# Side-chain swaps in a nanobody against a DUF3168 protein

The target, a DUF3168 domain-containing protein from Paraburkholderia: MSLKADIYAALVAILPNSHNVELPPDPTWPALVYTTHTDEESGWVMGGGYDLHTVTIAILGRDTDENTALRDQIVEAFEQMDDFLLVESEGDSNFEGAAAVYAYLIMIQLRTRRP

The starting nanobody: QVQLVESGGGLVQPGGSLRLSCVASGFNSGDDEVFWSGWFRQAPGKEREGLSRISEFGDGRTSYSDSVKGRFTISRDNAKNTVYLQMNSLKPEDTAVYYCARLAFTKKRAGFYDYWGQGTQVTVSS

The two are predicted to dock like this:
């Protein structure tokens, strides 16, 4: 199972309304939007080194307490992954795409060995 | 019309230093939440590699790949909307096109978008 599949499975298990990159048209709330960016380390090592994966997640919802509960579940799920490194940054943000929808943003780092 | 423009590349001797700049424009109006800015490089025939990132929301945490840690430093000047890469102790292996990049969340459309500069050449030659 690929790391991207593991990320998707973890998020959908918490909230089925989870989307890669962007929300679909006519979205419902709460929703998760996420993306993954991979940085390849260029250092030489036997076996090829490591990849650093930054997972960025937006929790979008009308109830900030619910958003915080989702944040707790997301962080707990990622902390249980073998590849988990740290929560790099997180915090509240405003969401102007729909009235009375609030955002909570998370950046998580994972690290995998390259073969 | 978001744009990132790198500058400061050039030819330098091994052991030398360069400072790259990345000026961002079009990120005004409060429509975007920028997550990170970062520096990447790509040598001919090789995959693009990430070098350093600075977190743009929260406390401004920085990170570095092992290949540049201790030699390169990322920094930001918010007043100039500019991110820098100070490169010291340069080696011929650092020869590449250097790109800045930025990840933003577009608040109005609820989506993540990468923005990339056109790149600046760095050549380290004895």
């Amino acid at each position: 199972m690929s790391l991207k599949a593991d990320i998707y499975a973890a998020l959908v298990a918490i909230l089925p309304n989870s989307h890669n990159v962007e929300l679909p048209p006519d979205p419902t709330w709460p929703a998760l939007v996420y993306t993954t960016h991979t940085d390849e380390e260029s250092g030489w090592v036997m076996g090829g080194g490591y990849d650093l994966h930054t997972v960025t997640i937006a929790i979008l919802g009308r109830d900030t307490d619910e958003n915080t509960a989702l944040r707790d579940q997301i962080v707990e799920a990622f902390e249980q992954m073998d590849d988990f490194l740290l929560v790099e940054s997180e915090g509240d943000s405003n969401f102007e795409g729909a009235a009375a929808v609030y955002a909570y943003l998370i950046m998580i780092q994972l690290r995998t060995r390259r073969p | 019309q978001v744009q990132l423009v790198e500058s400061g590349g050039g030819l330098v001797q091994p052991g030398g230093s360069l400072r790259l700049s990345c000026v961002a424009s079009g990120f005004n109006s409060g429509d975007d939440e920028v997550f990170w800015s970062g520096w990447f490089r790509q040598a001919p025939g090789k995959e693009r590699e990430g070098l350093s990132r600075i977190s743009e929301f929260g406390d401004g945490r920085t990170s570095y790949s092992d290949s540049v840690k201790g030699r390169f430093t990322i920094s930001r000047d918010n007043a100039k909307n500019t991110v820098y890469l100070q490169m010291n102790s340069l080696k011929p292996e650092d020869t590449a096109v250097y790109y800045c990049a930025r990840l933003a969340f577009t608040k109005k459309r609820a989506g993540f978008y990468d923005y990339w500069g056109q790149g600046t050449q760095v050549t380290v030659s004895s």

The site spans several of the target's strands and their neighboring loops. It offers nonpolar side chains such as Val33, Phe95, Leu105 and Met107, alongside acidic ones such as Asp39, Glu88 and Glu96. The nanobody meets it with all three CDR loops and part of its framework.

All structures and binding outcomes here are computed, not measured. Residues are numbered sequentially along each chain, without an antibody numbering scheme, and every swap is in the nanobody.

## 1. R53H+S55R+L103Y

Does R53H+S55R+L103Y bring stronger predicted binding than the starting design has?

No, predicted binding weakens. Originally, the binder's Arg53 forms salt bridges with target Asp39 and Glu88, Ser55 hydrogen-bonds to target Ser89, and Leu103 rests on target Thr35 and Thr56. The mutant cannot be placed reliably, but a shorter, mostly neutral histidine probably replaces arginine poorly.

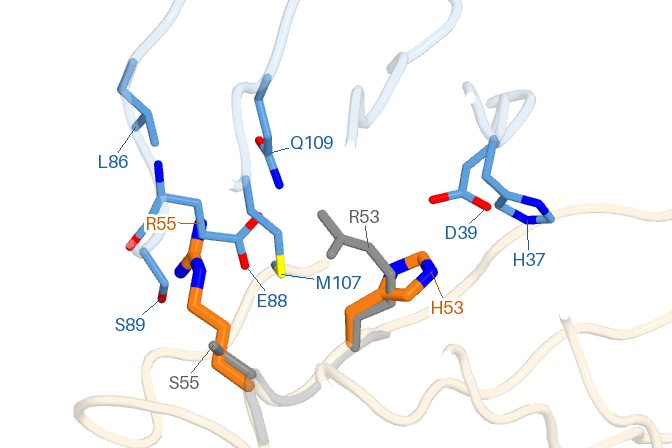
R53H and S55R overlaid on the earlier pose, with old side chains gray, new ones orange and target residues, including Asp39, Glu88 and Ser89, blue. Here and below, any dashes link polar atoms that lie close in one sampled model; a bond that most other predictions lack is treated as absent in the text.

## 2. W36H+K107L+F112S

What is the net effect of W36H+K107L+F112S on the starting design?

A large predicted loss in binding, with no dependable pose. The binder's Trp36 normally covers target His37 and Met107, while its Phe112 lies across a patch including target Val33, Tyr34 and Thr35. Smaller, polar replacements plausibly give up that burial.

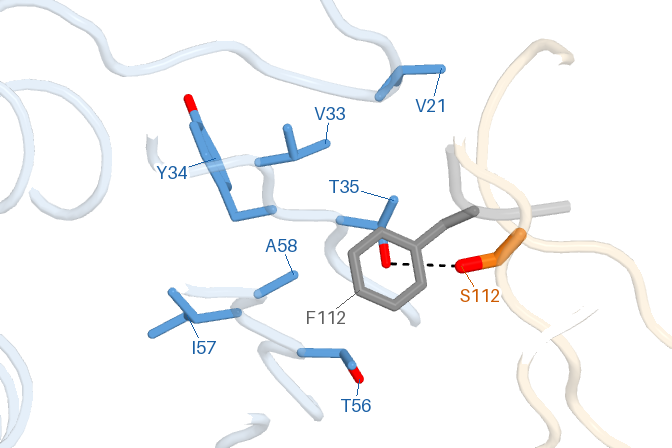
F112S near target Val33, Tyr34, Thr35 and Thr56.

## 3. E33G+F105M+F112L

Is E33G+F105M+F112L modelled as a stronger binder than the start, or a weaker one?

A far stronger one in the model, and it becomes the best design so far. The binder's Leu112 keeps the backbone hydrogen bond to target Val21 and the packing on Val33, Tyr34 and Thr35. Its Met105 retains target Leu60 and Phe95, while Gly33 gives up a hydrogen bond to target Ser93.

Both phenylalanine replacements touch less of the target, so their contacts do not explain the gain. Removing a negative charge near an acidic surface may help, as may new packing of binder Tyr113 on target Val21 and Glu22.

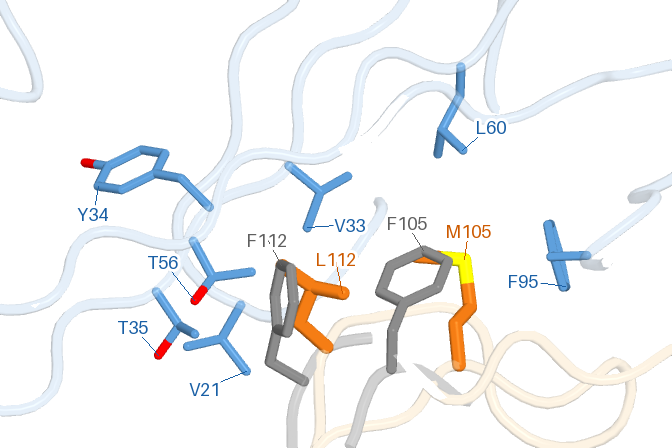
F112L and F105M near target Val33, Tyr34, Leu60 and Phe95.

## 4. F57T+G111N+D114H

Does F57T+G111N+D114H improve on the best design so far?

No, predicted binding falls sharply, and the pose is uncertain. The binder's Phe57 spans target Ser89 to Gly91, Leu105 and Met107, a surface threonine is probably too small to cover. The hydrogen bond from binder Asp114 to target His37 is also at risk.

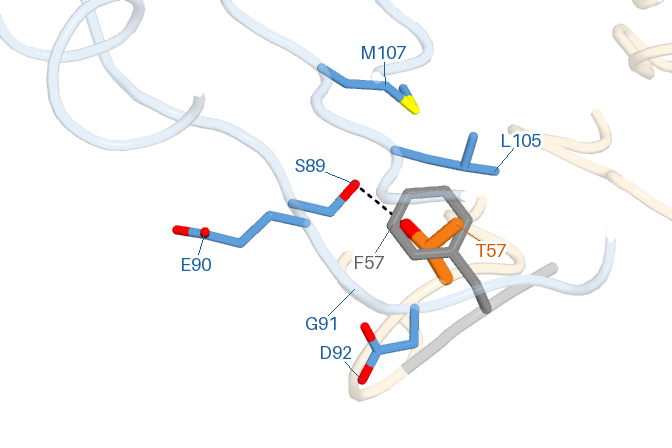
F57T near target Ser89, Leu105 and Met107.

## 5. G33E+R53H+Y113W

What happens to binding when the best design so far takes G33E+R53H+Y113W?

A large loss is predicted. No trustworthy pose emerges, but the swaps restore a negative charge and remove the arginine paired with target Asp39 and Glu88, which probably suits this acidic site badly. Tryptophan may also fit poorly where binder Tyr113 meets target Val21 and Glu22.

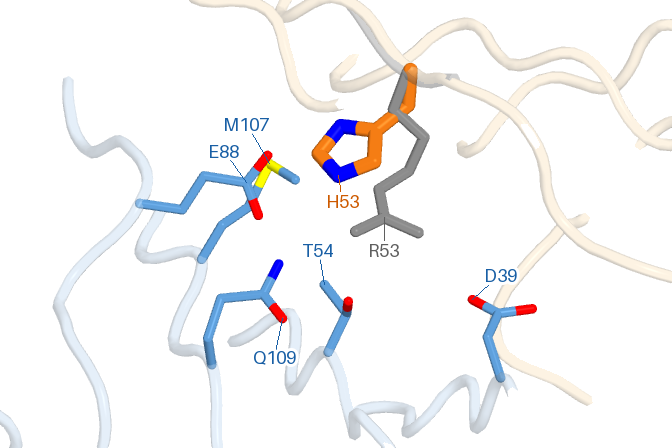
R53H overlaid on the earlier pose, near target Asp39, Thr54 and Glu88.

## 6. R61K+K107R+G111V

Is R61K+K107R+G111V expected to bind more strongly than the best design so far, or more weakly?

Far more weakly, by prediction. At positions that previously only grazed the target, Arg107 gains a salt bridge to target Glu96 plus backbone hydrogen bonds, and Val111 meets target Glu22. Binder Lys61 stays peripheral. However, binder Met105 leaves target Leu60 and Phe95, and binder Ala110 loses its backbone bond to target Leu23. The new contacts may come at the expense of CDR3's overall fit.

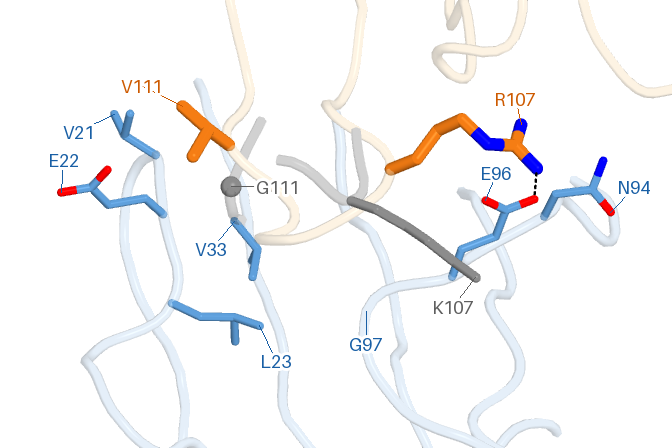
K107R and G111V near target Glu22, Glu96 and Gly97.

## 7. R53Y+T106G+L112I

Does R53Y+T106G+L112I outperform the best design so far?

No, modelled binding weakens, and the pose shifts. The binder's Ile112 keeps leucine's contacts and adds target Thr56, while Gly106 loses only a glancing touch on target Phe95. Its Tyr53 makes no lasting contact, so arginine's missing salt bridges are a likely cost.

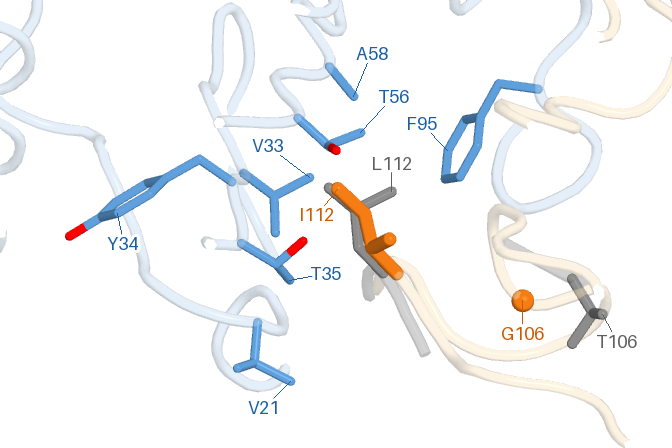
L112I and T106G near target Val33, Thr56 and Phe95.

## 8. F57G+M105F+Y113R

What is the net effect of F57G+M105F+Y113R on the best design so far?

A large computed loss in binding, with no settled pose. Glycine removes the ring lying on target Leu105 and Met107, and arginine replaces the tyrosine against target Val21 and Glu22. Either could hurt, so the return to phenylalanine at binder position 105 cannot be judged separately.

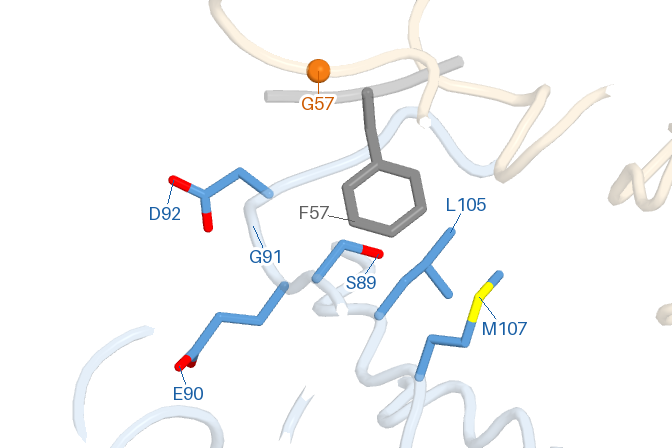
F57G near target Gly91, Leu105 and Met107.

## 9. G33L+F35V+T106D

Which better describes G33L+F35V+T106D in the model: stronger than the best design so far, or weaker?

It is a stronger predicted binder, and all three swaps are carried forward. The binder's Leu33 settles against target Asn94 and Phe95, where glycine offered little. Its Val35 keeps target Leu105 but loses Ser93, and its Asp106, like threonine, only brushes target Phe95.

In the framework, Arg48 gains a backbone hydrogen bond to target Glu40, and Glu47 no longer holds its charge close to that acid. These changes and the leucine packing may outweigh a lost backbone bond to target Leu23.

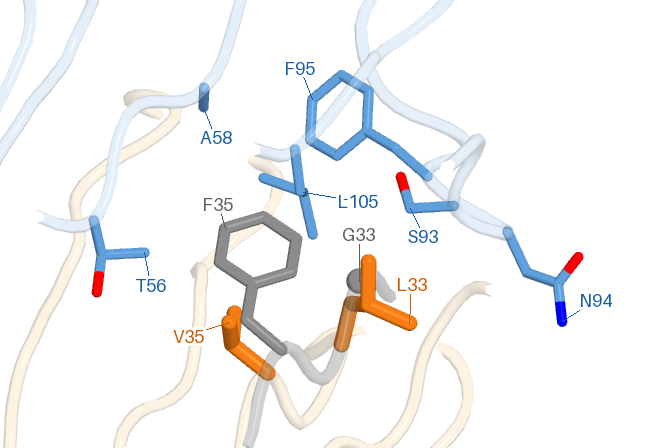
F35V and G33L near target Asn94, Phe95 and Leu105.

## 10. F57Y+G58H+G111F

Does F57Y+G58H+G111F improve on this new best design?

No, expected binding is much weaker. The binder's Tyr57 keeps most of phenylalanine's packing and adds hydrogen bonds, and its Phe111 leans on target Val21 and Glu22. But binder His58 lacks glycine's backbone bond to target Asp92, and binder Arg53 loses its salt bridge to target Glu88. The added bulk may disturb CDR2.

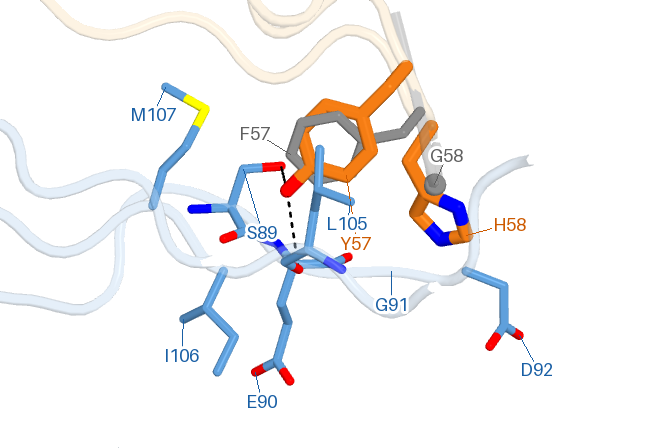
F57Y and G58H near target Ser89, Gly91 and Asp92.

## 11. G58F+M105E+K107Y

How does binding change when the best design so far takes G58F+M105E+K107Y?

It drops steeply in the prediction, leaving the pose unresolved. Replacing binder Gly58 may disrupt its backbone bond to target Asp92. The binder's Met105 and Lys107 both rest on target Phe95, and glutamate is probably a poor partner for that nonpolar ring.

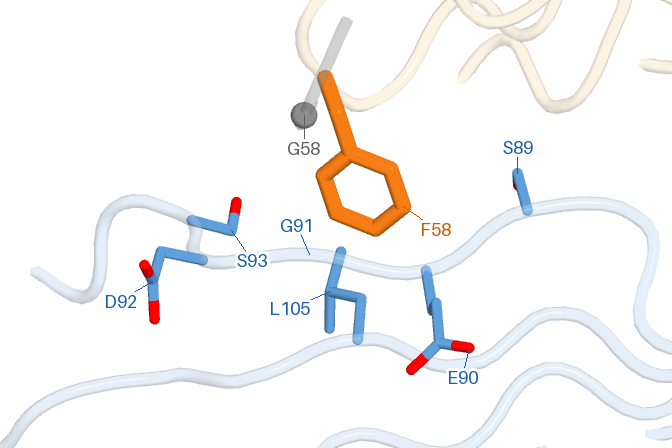
G58F near target Gly91, Asp92 and Ser93.

## 12. V35Q+W36V+R53L

Is V35Q+W36V+R53L predicted to be stronger or weaker than the best design so far?

Much weaker in the model, which finds no reliable placement. Glutamine puts a polar group where valine meets target Leu105, valine offers less surface than tryptophan to target His37 and Met107, and leucine cannot form a salt bridge with target Glu88. Any of these could contribute.

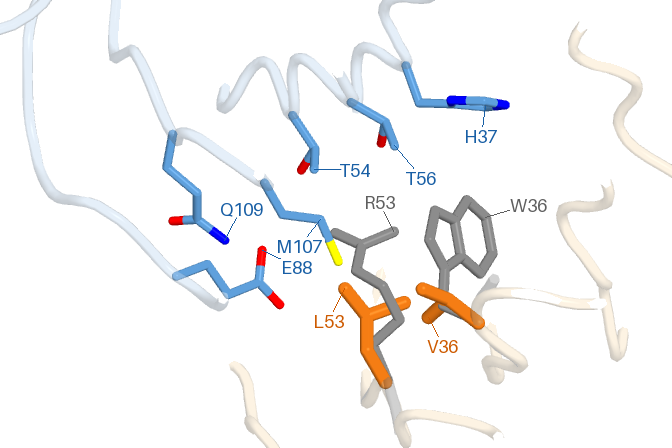
R53L and W36V overlaid on the earlier pose, near target His37, Glu88 and Met107.

## 13. R53K+F57W+Y113F

Does R53K+F57W+Y113F give tighter predicted binding than the best design so far?

No, predicted binding weakens greatly, although each swap is conservative. The binder's Lys53 pairs with target Asp39 instead of Glu88 and lacks the hydrogen bond to Thr54. Its Trp57 gains a hydrogen bond to target Gly91 but leaves Ser89 and Ser93, while neighboring Gly58 loses its bond to target Asp92. Binder Phe113 loses tyrosine's hydrogen bond to target Glu22. Exact geometry seems to matter as well as chemical class.

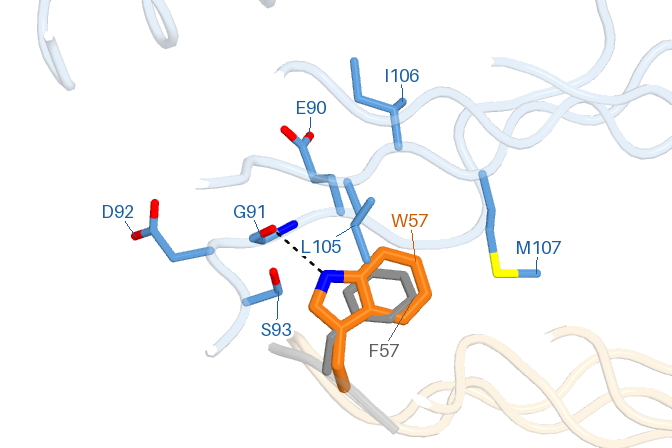
F57W near target Gly91, Leu105 and Met107.

## 14. F57H+R109M+L112V

What is the net effect of F57H+R109M+L112V on the best design so far?

A large predicted loss, without a credible pose. Histidine is more polar than the phenylalanine against target Leu105 and Met107, and valine may be too short to match leucine's packing on target Val33, Tyr34 and Thr35. Binder Arg109 only skims the target, making its replacement a less obvious cause.

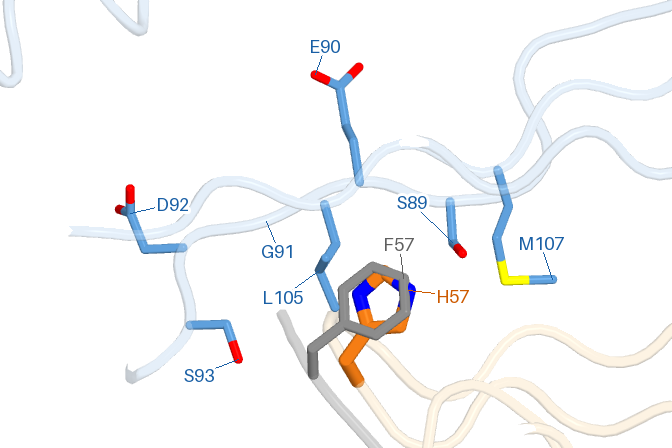
F57H near target Ser89, Leu105 and Met107.

## 15. W36Y+R53Y+L112H

Is W36Y+R53Y+L112H modelled as stronger than the best design so far, or weaker?

Far weaker by computation, and its placement is unclear. The mutant removes the charge paired with target Glu88, shrinks the ring on target His37 and Met107, and puts a polar residue where leucine meets target Val33. Their separate costs are unknown.

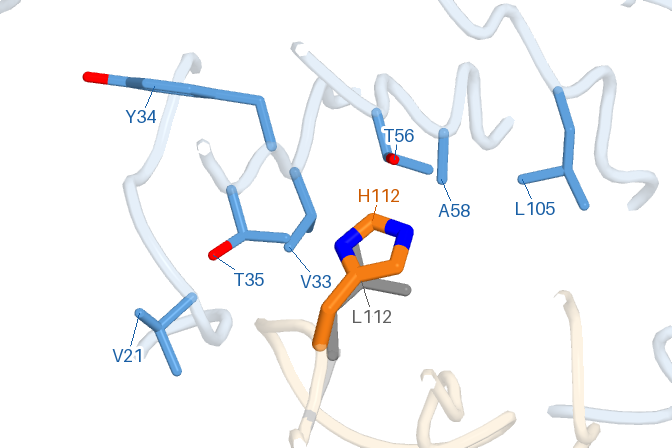
L112H overlaid on the earlier pose, near target Val33, Tyr34 and Thr35.

## What the predictions favor

The best design overall is mutant 9, which carries E33L+F35V+F105M+T106D+F112L relative to the start and is predicted to bind far more strongly.

Its sequence: QVQLVESGGGLVQPGGSLRLSCVASGFNSGDDLVVWSGWFRQAPGKEREGLSRISEFGDGRTSYSDSVKGRFTISRDNAKNTVYLQMNSLKPEDTAVYYCARLAMDKKRAGLYDYWGQGTQVTVSS

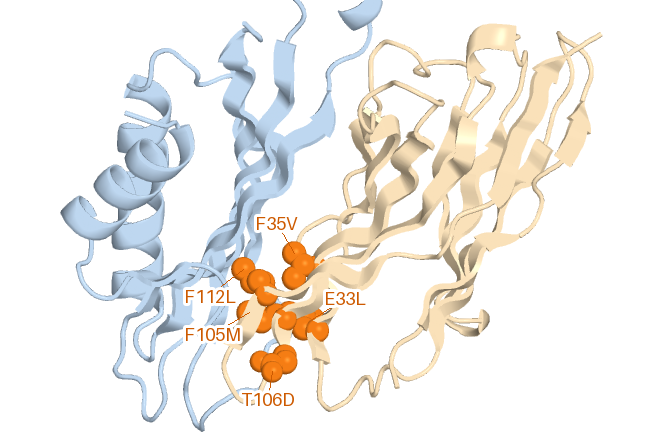
The final complex, with the target pale blue, the binder pale orange and side chains that differ from the start as orange spheres.

Because the swaps come in groups, preferences at single positions are inferences. The predictions favor keeping the binder's Arg53 opposite target Glu88 and Thr54, its Phe57 over target Leu105 and Met107, and its Trp36 against target His37 and Met107. Every mutant that replaces one of these fares worse, even with a similar side chain.

They also favor nonaromatic, hydrophobic side chains in CDR1 and CDR3: Leu33 and Met105 against target Phe95, Val35 on target Leu105, and Leu112 on the target strand from Val33 to Thr35. Binder Tyr113 supplies both a ring and a hydrogen bond near target Glu22.

The predictions disfavor bulk at binder Gly58 and Gly111, small or polar replacements for the hydrophobic anchors, and new contacts gained by sacrificing the salt bridge to target Glu88.